Designing a Minibinder Against MSS4

The target was the guanine nucleotide exchange factor MSS4, a small protein that associates with Rab GTPases.

Target sequence: MEPAEQPSELVSAEGRNRKAVLCQRCGSRVLQPGTALFSRRQLFLPSMRKKPALSDGSNPDGDLLQEHWLVEDMFIFENVGFTKDVGNIKFLVCADCEIGPIGWHCLDDKNSFYVALERVSHE

The starting binder, 86 residues long: QQVFFSSDFDEAEARRFEERMEEALAKAARYMSEEDAERFRYLIRRIYSPEEAEFFLRFLERVESGVPEKRLRSLLRMFEMMILNR

The two are predicted to dock like this:
Amino acid sequence: MEPAEQPSELVSAEGRNRKAVLCQRCGSRVLQPGTALFSRRQLFLPSMRKKPALSDGSNPDGDLLQEHWLVEDMFIFENVGFTKDVGNIKFLVCADCEIGPIGWHCLDDKNSFYVALERVSHE
Amino acid sequence: QQVFFSSDFDEAEARRFEERMEEALAKAARYMSEEDAERFRYLIRRIYSPEEAEFFLRFLERVESGVPEKRLRSLLRMFEMMILNR
């Protein structure tokens, strides 16, 4: 296993993703290089699985993840899908293979979508 | 054609958004297949909030300004998952 890429290798001087962001399972492109901002924010994401169907988020295992690509306009994504609402949250998935959650979106904050660095590949 | 809106809209506001969405779709339909236009007509009836309506309108504006077919597919899929997964 290669050592995890450090944020400085993935993050430009302007704070943006140096590399394309891809689905770990199918390689579908989620974000082009330079299109998102690195953001350190603690967010809970349920464990990865195909076609996550979350009812309220109180039951599933998951991770508190600290490092995310912040996307400030939904139309920046090349390809992303969404789970059903869990309270005020939609989780993000790969639109092609539906594995996820790979990200997090608060419905009250319309212009903020977070993609977890640990849940995606960078190429 | 009617758009079903939640209690977050008043009736006059909902009617104005519906009219805007229908007008935008009519313009954008010239740049897509009939099958795609029907998918958008189906989705327009399932928009529940002003925020979803604004996303729909911005999407159609991009179609009018020209997008590759592959990009149209991706945007339509993304919008479908947003609207139908509630």

The site centred on a target loop running from D73 to N79, which included the hydrophobic M74, F75 and F77, and on the strand from V80 to F82 that followed it. Target K90, A95 and K110 lay nearby. The binder faced this surface with its fourth and fifth helices. All structures and binding effects here are model predictions, and experiments might show otherwise. Each candidate was made from the best design so far, called the current lead, and compared with it.

1. The R58->H variant, set against the starting design, was a weaker predicted binder. In helix 4, binder R58 had formed a salt bridge with target D73 and rested against target F75. Histidine, shorter and mostly neutral, lost the bridge and only grazed F75. Binder R62 picked up a bridge to D73, but apparently this did not replace the combined charge and packing of R58. The change was dropped.

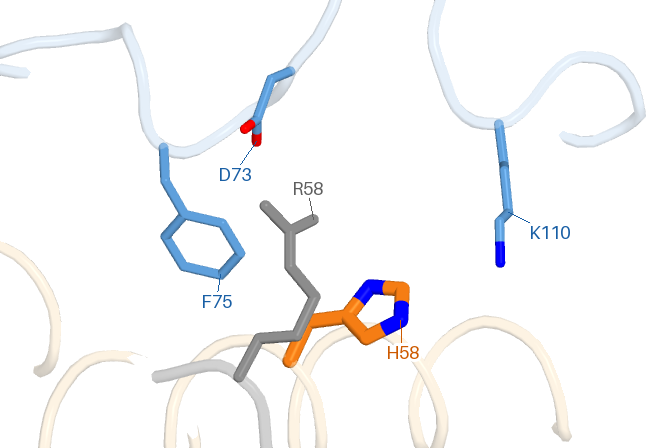
R58->H near target D73, F75 and K110, with the old side chain in gray, the new one in orange and target residues in blue. Throughout, dashed lines are the polar contacts of just the one model drawn; the discussion ignores those that don't recur across predictions.

2. With E51->N on the binder, predicted affinity decreased relative to the current lead. This helix 4 glutamate had lain against target K110 and paired with its charge. Neutral asparagine touched target L107 instead, and the salt bridge from binder R58 to target D73 also disappeared. New contacts formed elsewhere, but the loss of both charge pairs probably outweighed them. E51 stayed.

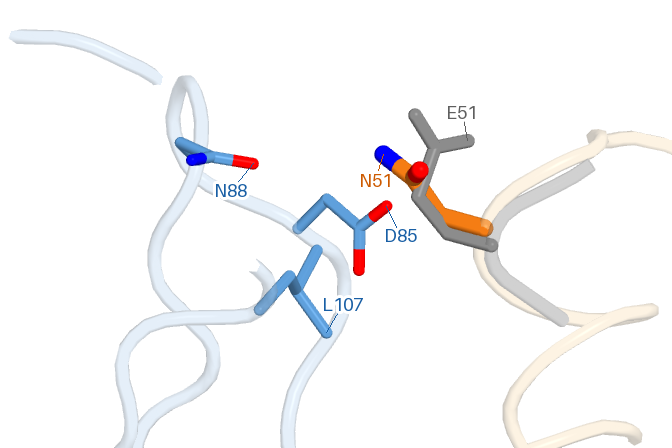
E51->N with target D85, N88 and L107, the old binder laid onto the new pose.

3. The verdict on F59->R was that it seemed to hurt predicted binding badly. Binder F59, in helix 4, had packed against target F75. The variant could not be placed on the target with confidence, so its contacts were unknown. A plausible reading is that a charged group was poorly tolerated in the hydrophobic cluster around F75. The change was rejected.

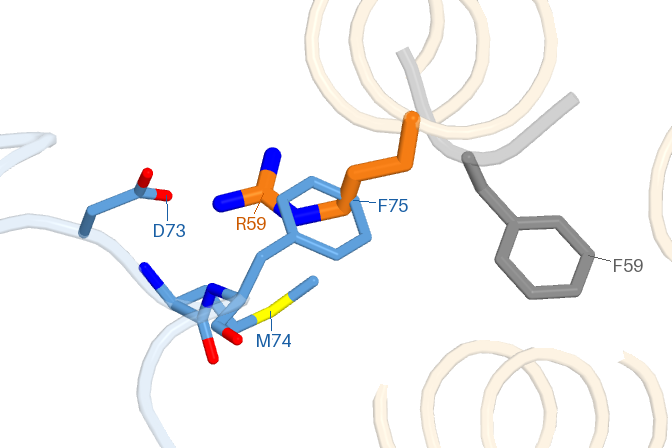
F59->R near target D73, M74 and F75, the variant laid onto the earlier design's pose.

4. M82->F strengthened predicted binding to the target. In helix 5, the methionine had touched target M74 and F82. Phenylalanine kept both, reached target K90, H105 and L107, and added a backbone hydrogen bond to K90. The broad, rigid ring probably filled this recess better than a slender methionine, enough to offset the lost contact between binder M81 and target A95. This candidate became the current lead.

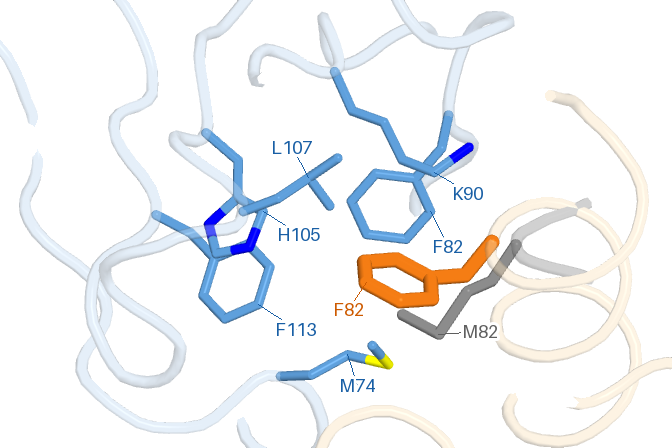
M82->F among target M74, F82, K90, H105, L107 and F113.

5. For R71->T, the predicted result was a large loss of binding relative to the current lead. From helix 5, binder R71 had hydrogen-bonded to the backbone of target F75, F77 and E78. Threonine made no lasting contact. Arginine's long side chain ends in a group that can donate to several backbone carbonyls at once, so it likely anchored the loop in a way a short side chain could not. R71 was retained.

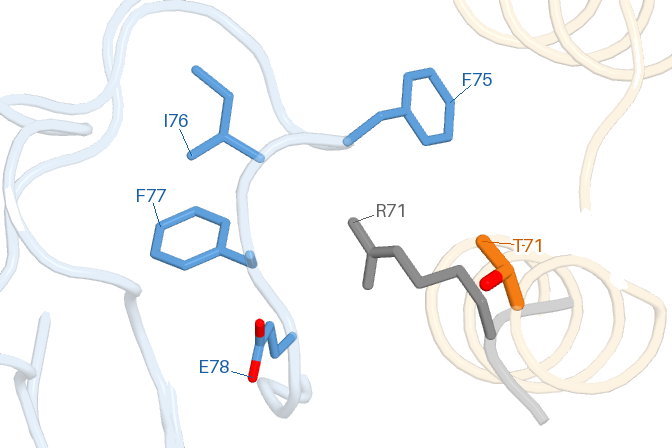
R71->T beside target F75, I76, F77 and E78.

6. The variant carrying R71->Y and F79->H was predicted to be a far weaker binder than the current lead. No reliable pose emerged. The pair replaced the arginine that held the target backbone and put a more polar ring at binder position 79, also in helix 5, where phenylalanine had contacted target M74. Candidate 5 suggested that losing R71 could suffice, but the effect of F79->H was not separable. Neither change was kept.

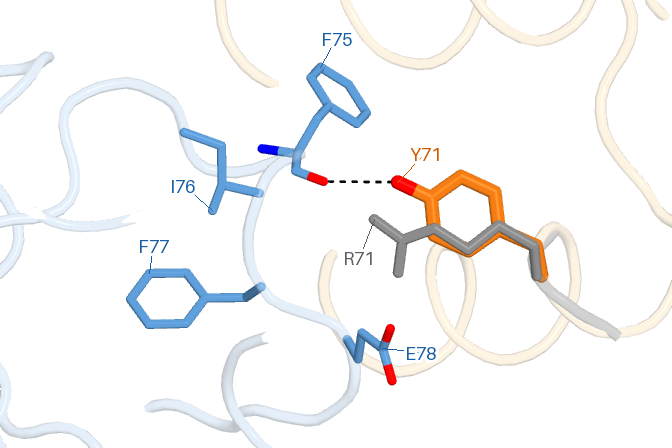
R71->Y beside target F75, I76, F77 and E78.

7. With Q2->N and S74->Q on the binder, predicted affinity increased over the current lead. Position 2, in helix 1, had no persistent target contact before or after. Position 74, in helix 5, only brushed target E78 and N79 as either serine or glutamine. Binder R77 gained packing against target A95, but the contacts did not clearly explain the gain or assign it to either change. Both were carried forward.

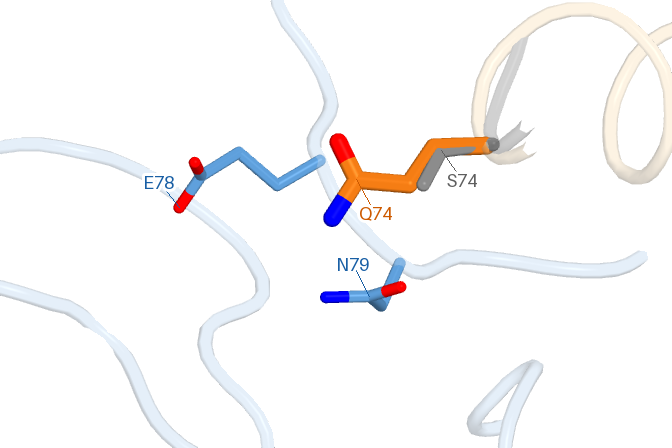
S74->Q near target E78 and N79.

8. L75->K seemed to hurt binding in the predictions. Binder L75, in helix 5, had leaned on target F75. Lysine kept that contact and added hydrogen bonds to the backbone of target F75 and F77. However, binder F55 and R58 lost their packing on F75, and binder R71 lost its bond to that residue's backbone while pairing with target E78. Lysine may have competed with R71 and disturbed the cluster, showing how new hydrogen bonds can carry a cost. Leucine stayed.

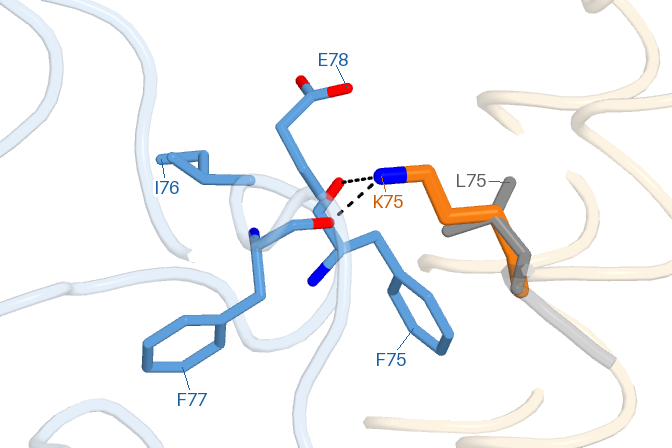
L75->K beside target F75, I76, F77 and E78.

9. M78->I left predicted binding essentially unchanged. In helix 5, methionine had contacted target M74, F75, F77, V80 and F82. Isoleucine covered much the same patch, trading F75 for E78. Elsewhere, binder R77 gained a salt bridge with target D96, among other additions, while binder R58 slipped off target F75. One hydrophobic side chain apparently served as well as the other here, and the lead kept methionine.

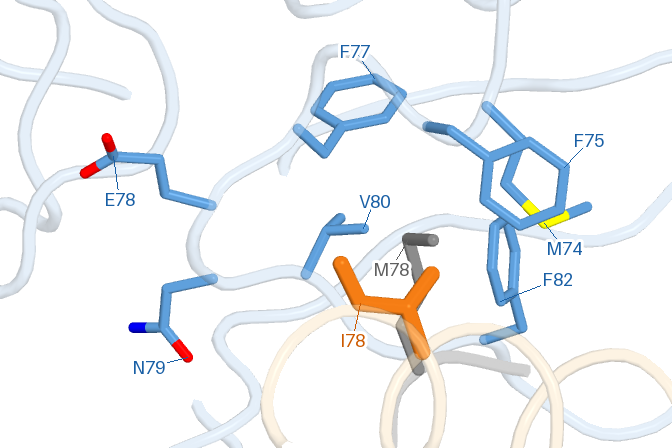
M78->I against target M74, F75, F77, E78, N79, V80 and F82.

10. When R77->Q and F82->L were examined together, the result was a large predicted loss against the current lead. Binder R77, in helix 5, had packed against target A95, hydrogen-bonded to its backbone and paired with target E98. Binder F82 had filled the recess described in candidate 4. The variant had no dependable pose. Removing the charge, shrinking the hydrophobic side chain, or both could have been responsible, and the pair was discarded.

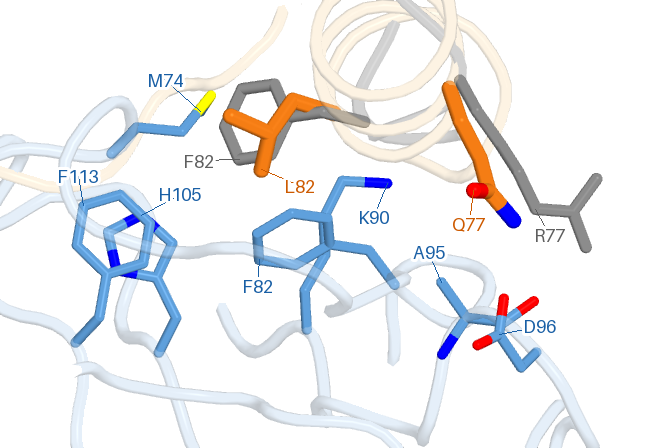
F82->L and R77->Q with target M74, F82, K90, A95, D96, H105 and F113, the variant laid onto the earlier design's pose.

11. The F59->L variant, set against the current lead, was a stronger predicted binder. Leucine packed against target F75 just as phenylalanine had, and binder R77 lost its packing on target A95, so the contacts alone did not account for the gain. Read with candidate 3, the result suggested that position 59 needed a hydrophobic side chain and that a smaller one fitted more comfortably. This became the current lead.

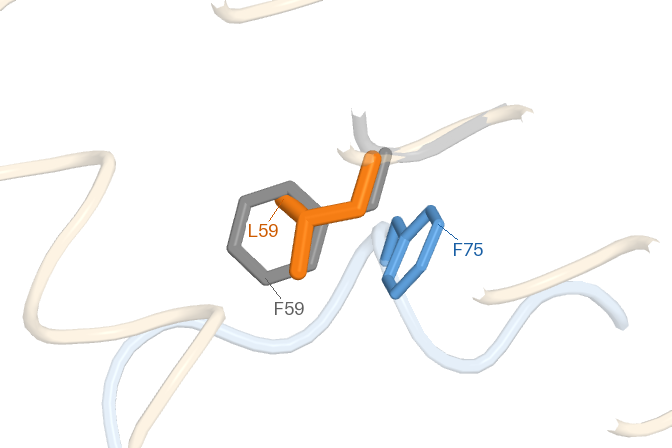
F59->L against target F75.

12. With Q74->R on the binder, predicted affinity roughly matched the current lead. Glutamine had only skimmed target E78 and N79. Arginine settled against N79 but formed no salt bridge with E78. Extra packing at this probably exposed edge seemed to be worth little, and Q74 remained.

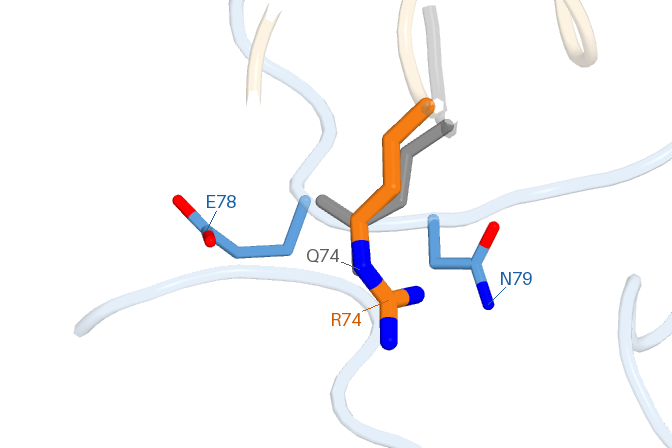
Q74->R near target E78 and N79.

13. Together, R16->E and E51->D seemed to help predicted binding. Position 16, in helix 2, stayed out of steady contact with the target. At position 51, aspartate both packed against target K110 and formed a salt bridge, where the lead's glutamate had only packed. Binder F55 also reached K110, and binder R77 gained contact with target A95 and a bridge to target D96. Alongside candidate 2, this fitted a preference for negative charge at position 51, although neither change was tested alone. Both entered the lead.

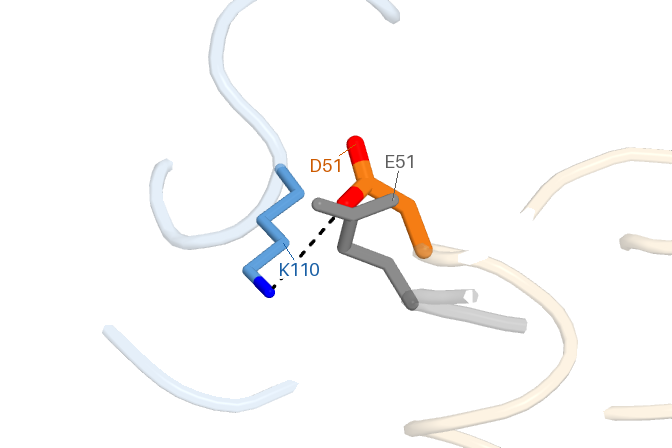
E51->D beside target K110.

14. R62->L with Q74->S made little difference to predicted binding. In helix 4, binder R62 had bridged to target D73 and packed on target F75, whereas leucine made only a glancing contact with F75. Serine at position 74 gained a hydrogen bond to the backbone of target E78. Either these effects cancelled or both were minor, and the lead was left as it was.

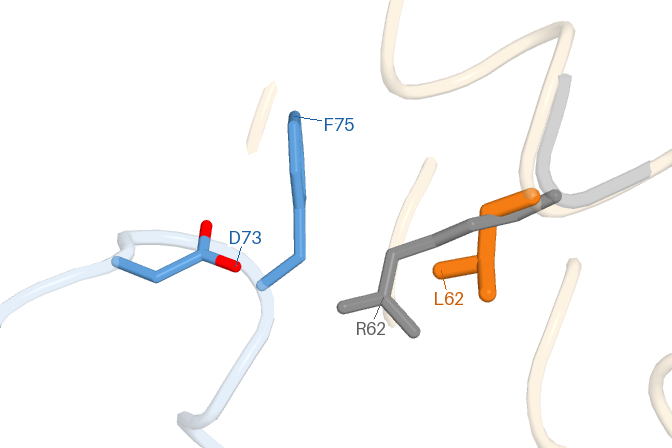
R62->L near target D73 and F75.

15. For F55->L, the predicted result was parity with the current lead. Binder F55, in helix 4, had spanned target M74, F75 and K110. Leucine kept only F75, and binder F79 lost touch with target M74. The wider reach of the ring therefore appeared dispensable in this design, but with no gain on offer, F55 stayed.

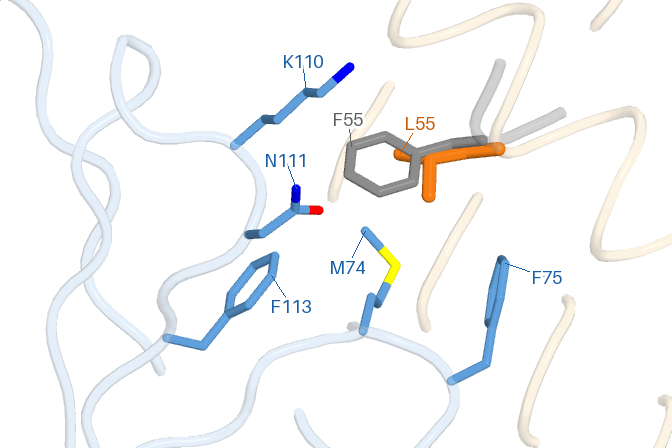
F55->L with target M74, F75, K110, N111 and F113.

16. The R86->W variant was a weaker predicted binder than the current lead. The binder's last residue had made a backbone-to-backbone hydrogen bond with target D85. Tryptophan lost it and scarcely met target F82 and K84. Binder R71 also lost its bond to the backbone of target E78, and binder R77 switched its salt bridge from target D96 to E98. The bulky ring may have displaced the tail without finding a pocket. The change was dropped.

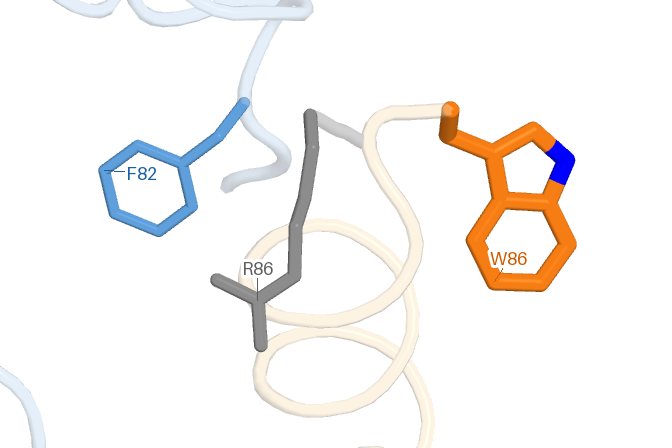
R86->W near target F82, the old binder laid onto the new pose.

17. With M78->I on the binder, predicted affinity increased relative to the current lead. Isoleucine kept the methionine's contacts with target M74, F77 and V80 and added target E78. Binder R77 gained a hydrogen bond to target N79, while a few contacts elsewhere lapsed. The same change had been neutral in candidate 9, before F59->L, R16->E and E51->D, so its value apparently depended on the surrounding design, for reasons the contacts left unclear. It was carried forward.

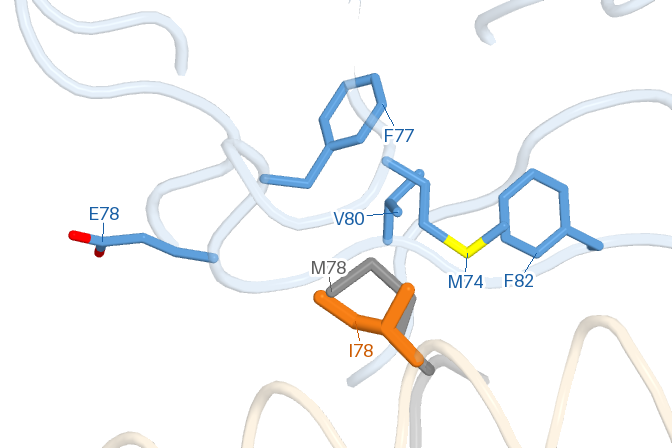
M78->I against target M74, F77, E78, V80 and F82.

18. The pairing of F5->W and L75->K seemed to hurt predicted binding severely. Position 5, in helix 1, had no sustained target contact with either ring. Lysine again bonded to the backbone of target F75 and F77, and binder R71 again paired with target E78. Binder F55 left target K110 for F75, and binder R58 lost its hydrogen bond to target N111. Candidate 8 made lysine a likely contributor, though tryptophan might also have disturbed the binder's fold. Neither was kept.

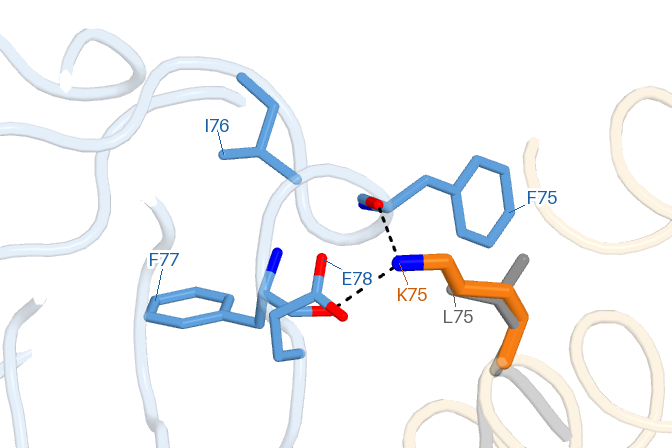
L75->K beside target F75, I76, F77 and E78.

The best design overall was candidate 17, which carried Q2->N, R16->E, E51->D, F59->L, S74->Q, M78->I and M82->F. It was predicted to bind far better than the start, with a confidently modelled interface.

Final sequence: QNVFFSSDFDEAEAREFEERMEEALAKAARYMSEEDAERFRYLIRRIYSPDEAEFFLRLLERVESGVPEKRLRQLLRIFEMFILNR

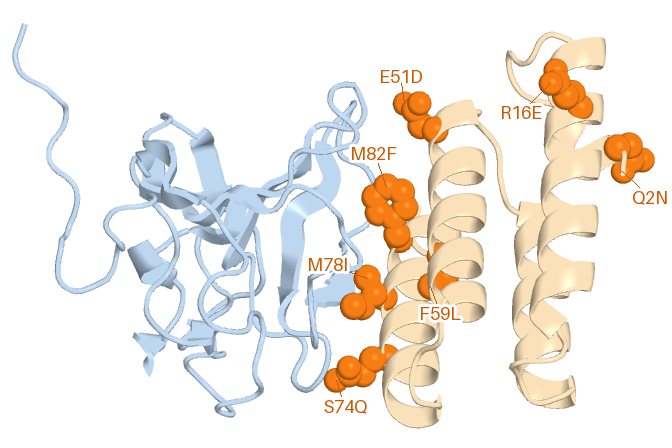
The whole final complex, with the target in pale blue, the binder in pale orange and side chains that differ from the start as orange spheres.

For this target, the predictions favored a hydrophobic centre held by well-placed polar side chains. Binder L59 and L75 covered target F75, binder I78 lay over target M74, F77 and V80, and an aromatic ring at binder position 82 filled the recess lined by target M74, F82, K90, H105 and L107. Around that centre, the predictions favored arginine at binder position 71 to grip the loop backbone, arginine at 58 facing target D73, and an acid at 51 facing target K110. Binder positions 55 and 74 appeared more forgiving, as did 62, although it was only changed as part of a pair.

The predictions argued against positive charge at binder positions 59 and 75, against giving up the charges at 51, 58 and 71, and against tryptophan at the C-terminus. They also advised caution over changing R77 and F82 together. Throughout, added contacts were a poor guide unless the packing around target F75 and the hold on its loop were also taken into account.